# Reading the replacements in a minibinder against a GyrI-like protein

Our target is a GyrI-like domain-containing protein from Euryarchaeota.

Target sequence: MEIKLKKTEEKQVAYIFYTGPVEDMGDLIGEIVDWMMAQNVEMTGPPYSAYYTSPAEVAPQDMQYEMGVPFAGQASEAGKVKIKTMPVQKVISAIHKGPYSEVGPVYEVLMNKVIEDGYQMIGAPIEIYFNSPMEVPESDLLTEIQFPVVKI

Starting minibinder: MRRLSERVVERFLRIAEERLDAADAEEFRRRYEEVFSEPEDPRYQGAKLFSFLWALLKLLARQRRR

This is the structural model for those sequences.
């Protein structure tokens, strides 16, 4: 697994920030889809999740996470869906190939690299889903994990 | 372990049936049912569903270019 230090691109995202069990993700995704249809906007890249808490550290109902899609065009916030610009930021990142159930160890590897190289986290880790089980076997799923950082 | 709610399942399948041509809609339904046929950890299930949204939108974009 190759670990990279890189800068992201500025992008507009539509997202939901949610406090509650991850069992509710399907309903949140549905609300994002409804919003996209109502606003008549199109995604410009893959969807992402950002995890502000770990399931090892909080009760299920106290999980805090964000789900979002990059999009282009003008649109209005509605319901739980908000709009923000994700800035250019430095990330320590890796691409995982395999089932989503096997992504967990990547977080530990990246956190160790952050510490080892003298960086500090400035935001929640981001998971980006480049392809889908619709398209490929689970062994070929590609997920990028990004740790937003700054040099101390 | 959790199955997707009936509301969420219906939403994605309805979009596919209404917007994709018949062959792509049938393949989408088949893969969707295969992938989500068994209960799964909700976090991974959510990730799969979100990635299916991306796949659906790519299919729609390709269809528009034909």
């Amino acid at each position: 697994m190759e670990i990279k230090l890189k800068k992201t691109e500025e992008k507009q995202v539509a997202y939901i920030f949610y406090t509650g069990p991850v069992e509710d993700m399907g309903d949140l995704i549905g609300e994002i889809v409804d919003w996209m249809m109502a606003q008549n906007v199109e995604m410009t890249g893959p969807p992402y999740s950002a995890y502000y808490t770990s399931p090892a550290e909080v009760a299920p109902q106290d999980m805090q996470y964000e789900m979002g899609v990059p999009f282009a065009g003008q649109a209005s916030e509605a319901g739980k869906v908000k709009i923000k610009t994700m800035p250019v930021q430095k990330v320590i990142s890796a691409i995982h190939k395999g089932p989503y159930s096997e992504v967990g160890p990547v977080y530990e590897v990246l956190m160790n690299k952050v510490i080892e190289d003298g960086y500090q986290m400035i935001g929640a880790p981001i998971e980006i889903y480049f392809n889908s089980p619709m398209e490929v076997p689970e062994s070929d799923l590609l997920t990028e994990i990004q740790f937003p950082v700054v040099k101390i | 372990m959790r199955r997707l709610s009936e509301r969420v399942v219906e939403r994605f399948l309805r979009i596919a049936e209404e917007r994709l041509d018949a062959a792509d809609a049938e393949e989408f339904r088949r893969r969707y049912e295969e992938v989500f046929s068994e209960p799964e950890d909700p976090r991974y299930q959510g990730a799969k569903l979100f990635s299916f949204l991306w796949a659906l939108l790519k299919l729609l974009a390709r269809q528009r270019r034909r």

Every structure and outcome here is computed rather than measured.

## F28W/L49I/F50Y

We begin with F28W/L49I/F50Y, which is predicted to weaken binding greatly against the starting design, our baseline. Binder Y50 keeps the phenylalanine's largely hydrophobic surroundings, including target I29, P47 and M67, and adds a hydrogen bond to the backbone of target G68. Binder W28 and I49 keep their partners too. Burying a hydroxyl may cost more than that bond repays, though we cannot separate the three replacements.

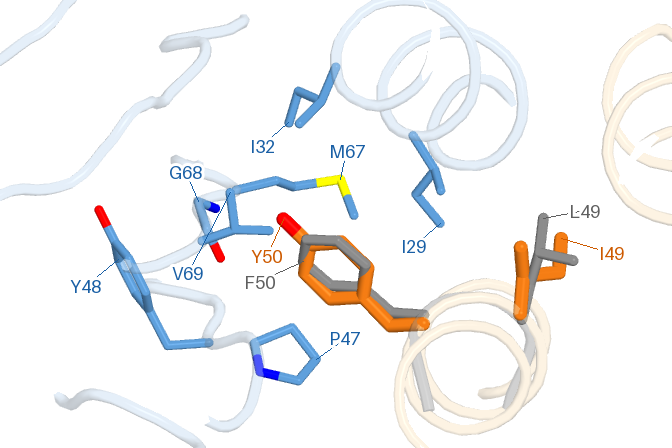
F50Y and L49I near target I29, P47 and G68, with old side chains gray, new ones orange and target residues blue. Dashes in these pictures mark polar contacts in a single prediction; the text goes by what most predictions agree on, which may be fewer bonds.

## P42D/L53F/L57Q

With P42D/L53F/L57Q, predicted binding is sharply reduced. Binder P42 rests against target V22 and E23, whereas aspartate only grazes the surface. Binder F53 gains target M36, but binder Q57 puts a polar amide against target M43. The candidate plausibly gives up more hydrophobic packing than it gains.

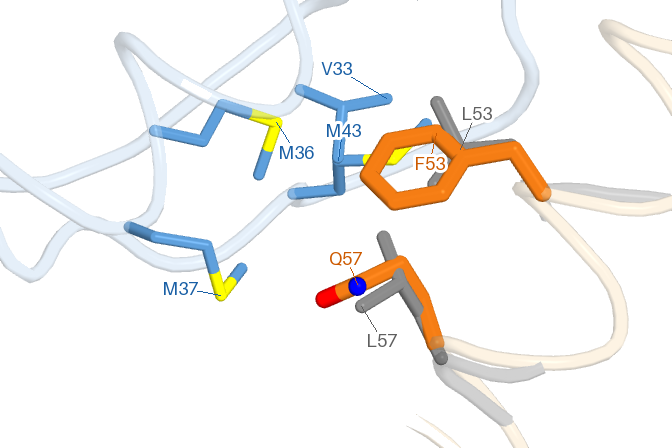
L53F and L57Q beside target V33, M36, M37 and M43.

## F28L/F52M/L53I

The next candidate, F28L/F52M/L53I, is predicted to be deleterious. Binder L28 still meets target M134, but position 52 loses target P133 and position 53 loses target M43. All three remain hydrophobic, which suggests that shape and reach matter as well.

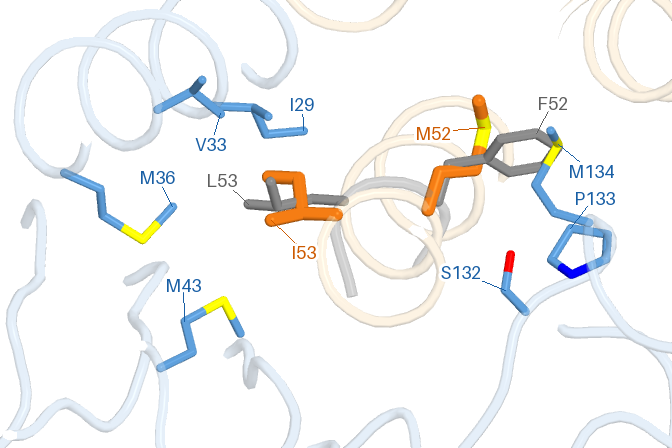
L53I and F52M with target V33, M43, P133 and M134.

## L4S/V8T/R19Y

L4S/V8T/R19Y is predicted to strengthen binding and becomes the baseline. In the binder's first helix, S4 replaces an unengaged leucine and hydrogen-bonds to the backbone of target E23. Binder T8 keeps valine's shape while bonding to the backbone of target G26 and G30. Glycines leave their backbone accessible, which probably suits small hydroxyl side chains. Binder position 19 still only brushes target M37.

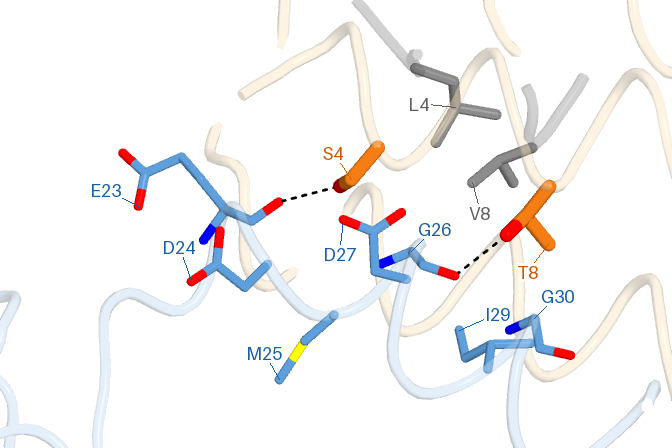
V8T and L4S along target E23, G26, D27 and G30.

## R43S/G46I/K58M

R43S/G46I/K58M is predicted to be strongly deleterious, and the binder cannot be placed reliably. In the baseline's third helix, R43 lies against target Y51, G46 sits near target M25 and I29, and K58 pairs with target E135. Lost positive charge or crowding at position 46 could be responsible.

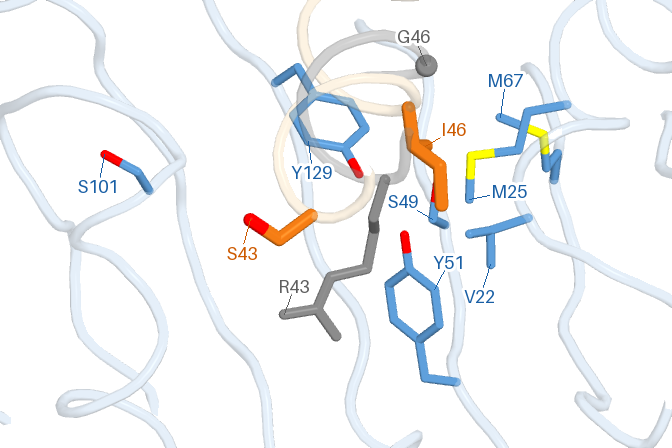
R43S and G46I laid onto the baseline's pose, near target V22, M25 and Y51.

## R7V/G46R

Predicted binding falls steeply with R7V/G46R, again without a trustworthy arrangement of the complex. Valine cannot keep binder R7's salt bridge to target D27, and arginine brings bulk and charge where the binder has only glycine. Either might disrupt docking.

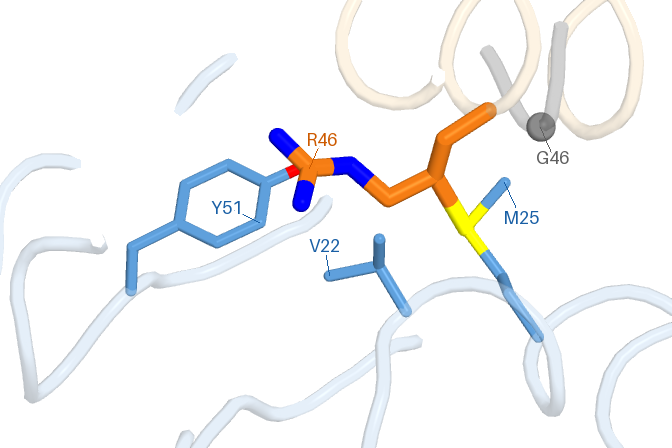
G46R with target V22, M25 and Y51.

## L49D/A55T

L49D/A55T is predicted to weaken binding severely, leaving the binder's placement uncertain. In the baseline, binder L49 covers target I29, an unpromising neighbor for a carboxylate. Binder A55 nestles against target M134 and E135, where a branched threonine may not fit.

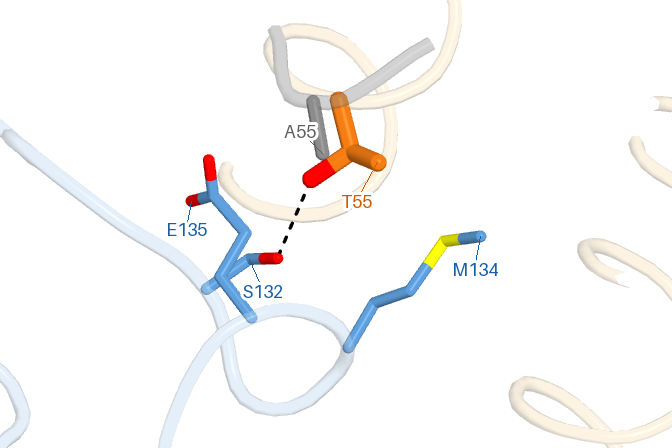
A55T beside target S132, M134 and E135.

## R2P/S5T

For R2P/S5T, predicted binding is improved, so both replacements join the baseline. Binder R2 has no persistent partner at this stage, while proline settles against target E23. Its rigid ring may steady the approach to the first helix. Binder position 5 only skims target G26, before and after.

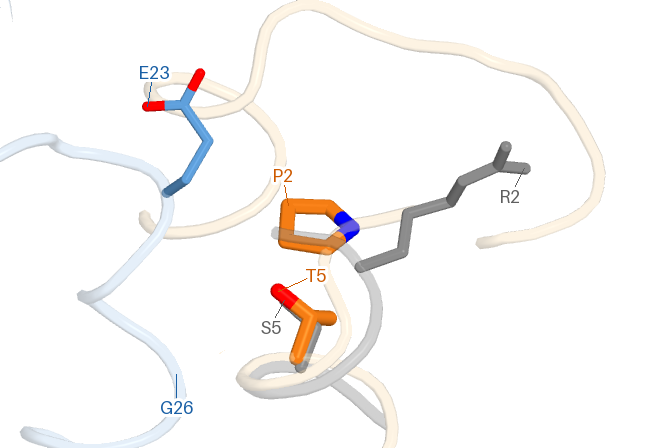
R2P and S5T next to target E23 and G26.

## P2R/S4I/T8V

P2R/S4I/T8V is predicted to be highly deleterious. Binder position 2 lets go of target E23. Binder I4 and V8 still touch target G26, but their side chains cannot hydrogen-bond to the target backbone. This supports a role for the two hydroxyls, although the proline disappears along with them.

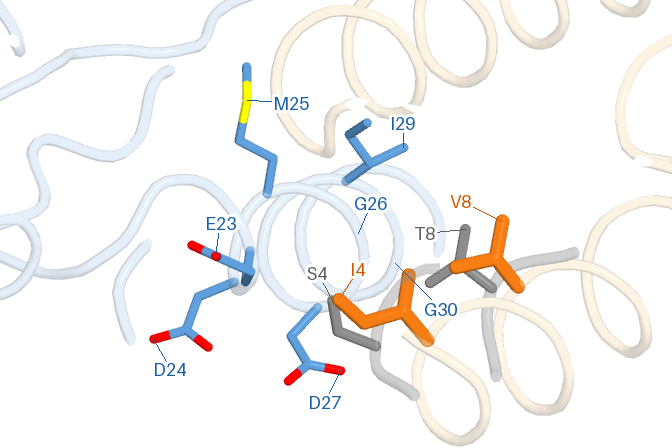
S4I and T8V facing target E23, D24, G26 and G30.

## E27D/V35A/F50I

E27D/V35A/F50I reduces predicted binding. Binder I50 misses target G68 and V69, which phenylalanine reaches, and binder A35 nearly loses target P133. Binder position 27 stays marginal. Hydrogen bonds to target F130, S132 and P133 also vanish, so the smaller side chains may loosen the wider fit.

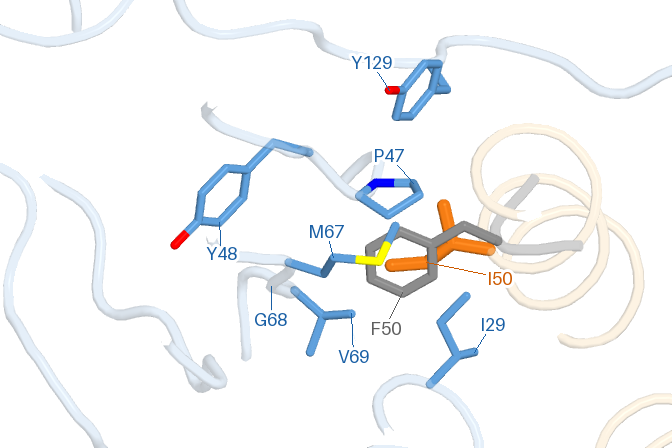
F50I among target I29, P47, M67, G68 and V69.

## F12Y/Y44T/F52Y

F12Y/Y44T/F52Y is predicted to be beneficial, and we carry all three into the baseline. Binder Y12 keeps the ring's contact with target V33, adds M37, and hydrogen-bonds to both the side chain and backbone of target D34. Binder T44 and Y52 retain their predecessors' partners. Tyrosine seems well matched to the mixed surface facing position 12, but no candidate isolates its contribution.

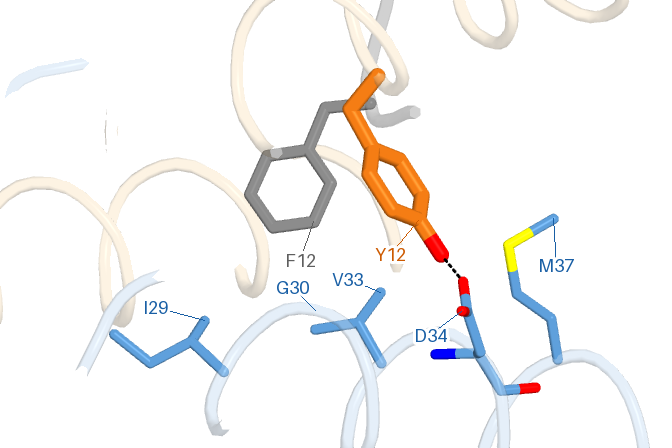
F12Y with target V33, D34 and M37.

## T8N/R11K/G46L

Predicted binding is greatly reduced by T8N/R11K/G46L. Binder L46 gains contacts with target V22, M25, Y51 and Y65, and binder N8 preserves the bond to target G26. However, binder K11 loses arginine's salt bridge to target D34, and binder P2 and S4 shed contacts. Perhaps leucine makes room for itself by shifting the binder.

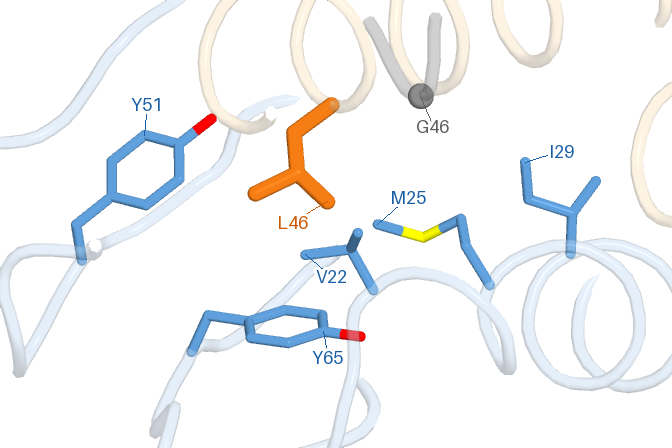
G46L amid target V22, M25, Y51 and Y65.

## R31L/L49A/Y52H

R31L/L49A/Y52H is predicted to weaken binding substantially. In the binder's second helix, L31 stays against target M134 but cannot supply arginine's hydrogen bonds to the backbone of target P133 and V136. Binder A49 scarcely reaches target I29, while binder H52 keeps the tyrosine's neighbors. Both polar and hydrophobic losses probably contribute.

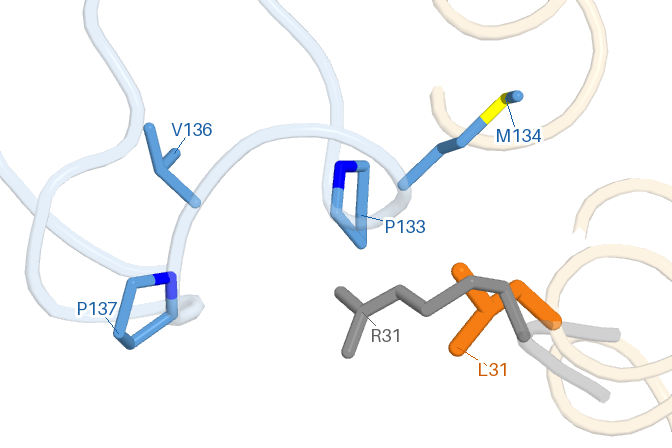
R31L beside target P133, M134 and V136.

## R11N/Y12I/L57W

With R11N/Y12I/L57W, predicted binding is reduced. Binder N11 trades the salt bridge to target D34 for a hydrogen bond, and binder I12 loses D34 altogether. Binder W57 bonds to target E42 but leaves target V33 and M37. The new interactions apparently do not cover the losses.

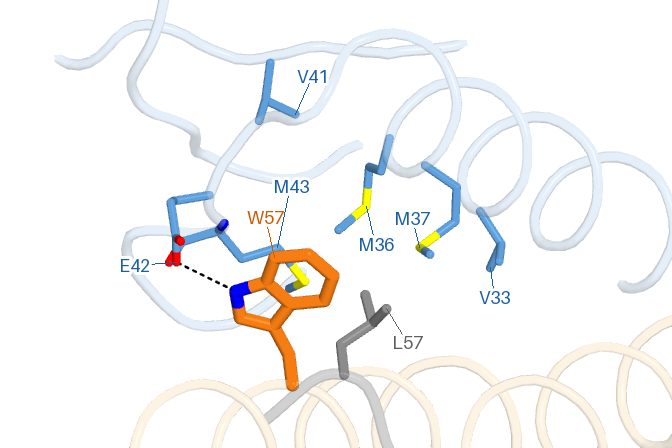
L57W near target V33, M36, E42 and M43.

## R43E/A61Q

R43E/A61Q is predicted to be deleterious. Binder E43 still lies against target V22 and Y51, but reversing its charge removes the salt bridge to target E127. That likely outweighs a new hydrogen bond from binder Q61 to the backbone of target V41.

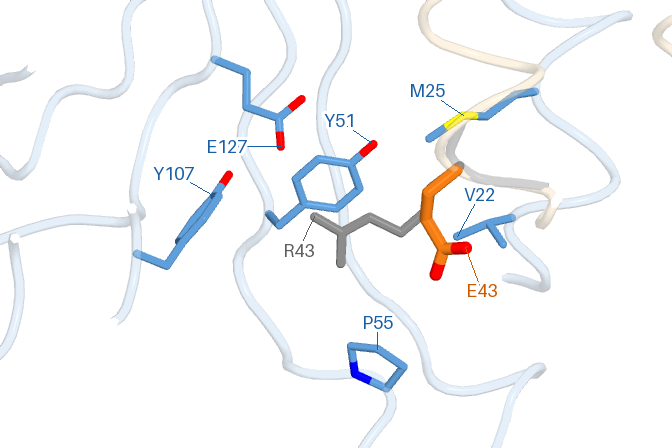
R43E with target V22, Y51 and E127.

## R7V/Y12V/E40D

R7V/Y12V/E40D brings a large drop in predicted binding. Neither valine holds a lasting contact, so the binder loses R7's pairing with target D27 and Y12's grip on target V33, D34 and M37. Shortening binder E40 withdraws a negative charge from target E138, but any relief seems too small to compensate.

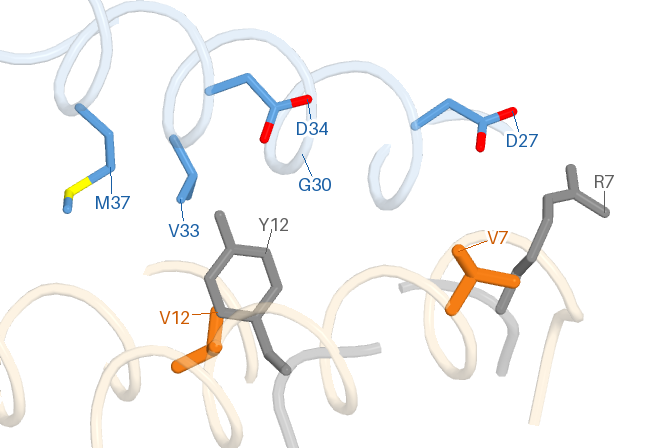
Y12V and R7V opposite target D27, V33, D34 and M37.

## R11N/A55N/K58R

R11N/A55N/K58R is predicted to weaken binding greatly. Binder R58 preserves the salt bridge to target E135, and binder N55 bonds to that glutamate but gives up alanine's contact with target M134. Binder N11 hardly reaches target D34. The lost salt bridge there and the extra bulk at position 55 are plausible causes.

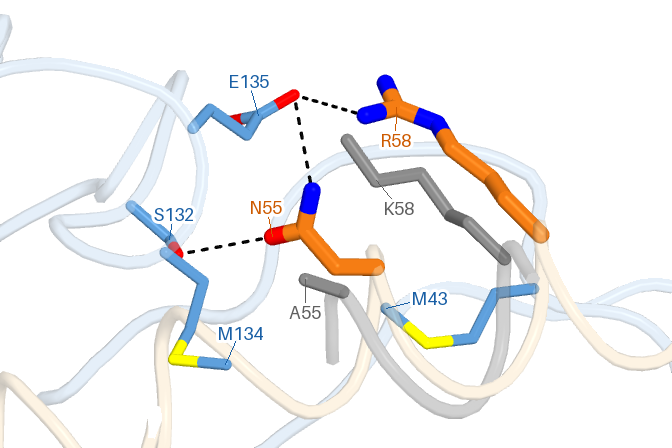
A55N and K58R around target M134 and E135.

## What the target asks of a binder

The best design overall carries R2P/L4S/S5T/V8T/F12Y/R19Y/Y44T/F52Y. Its predicted binding is much improved over the start, and its interface is modelled with confidence.

Final sequence: MPRSTERTVERYLRIAEEYLDAADAEEFRRRYEEVFSEPEDPRTQGAKLFSYLWALLKLLARQRRR

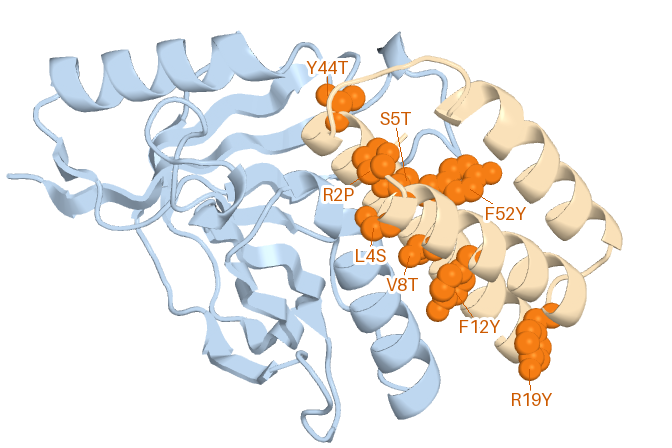
The final complex, with the target pale blue, the binder pale orange and side chains that differ from the start as orange spheres.

Because replacements always come in groups, preferences at single positions are inferences. On the binder's third helix, the predictions favor hydrophobic side chains of particular shape: phenylalanine at 50, and leucines at 49, 53 and 57 against target I29, V33 and nearby methionines. Target P133 and M134 appear best served by binder F28, a six-membered aromatic ring at 52, and hydrogen bonds from R31.

On the binder's first helix, they favor small hydroxyl side chains at 4 and 8 for the backbone around target G26, a preceding proline at 2, and tyrosine at 12 for target D34. Arginines at binder positions 7, 11 and 43 answer target D27, D34 and E127, while binder K48 and K58 meet target E138 and E135.

The predictions argue against removing those salt bridges, enlarging binder G46 or A55, or making binder positions 49, 50 and 57 more polar. They favor adding new contacts where the existing packing and charge pairs can largely stay in place.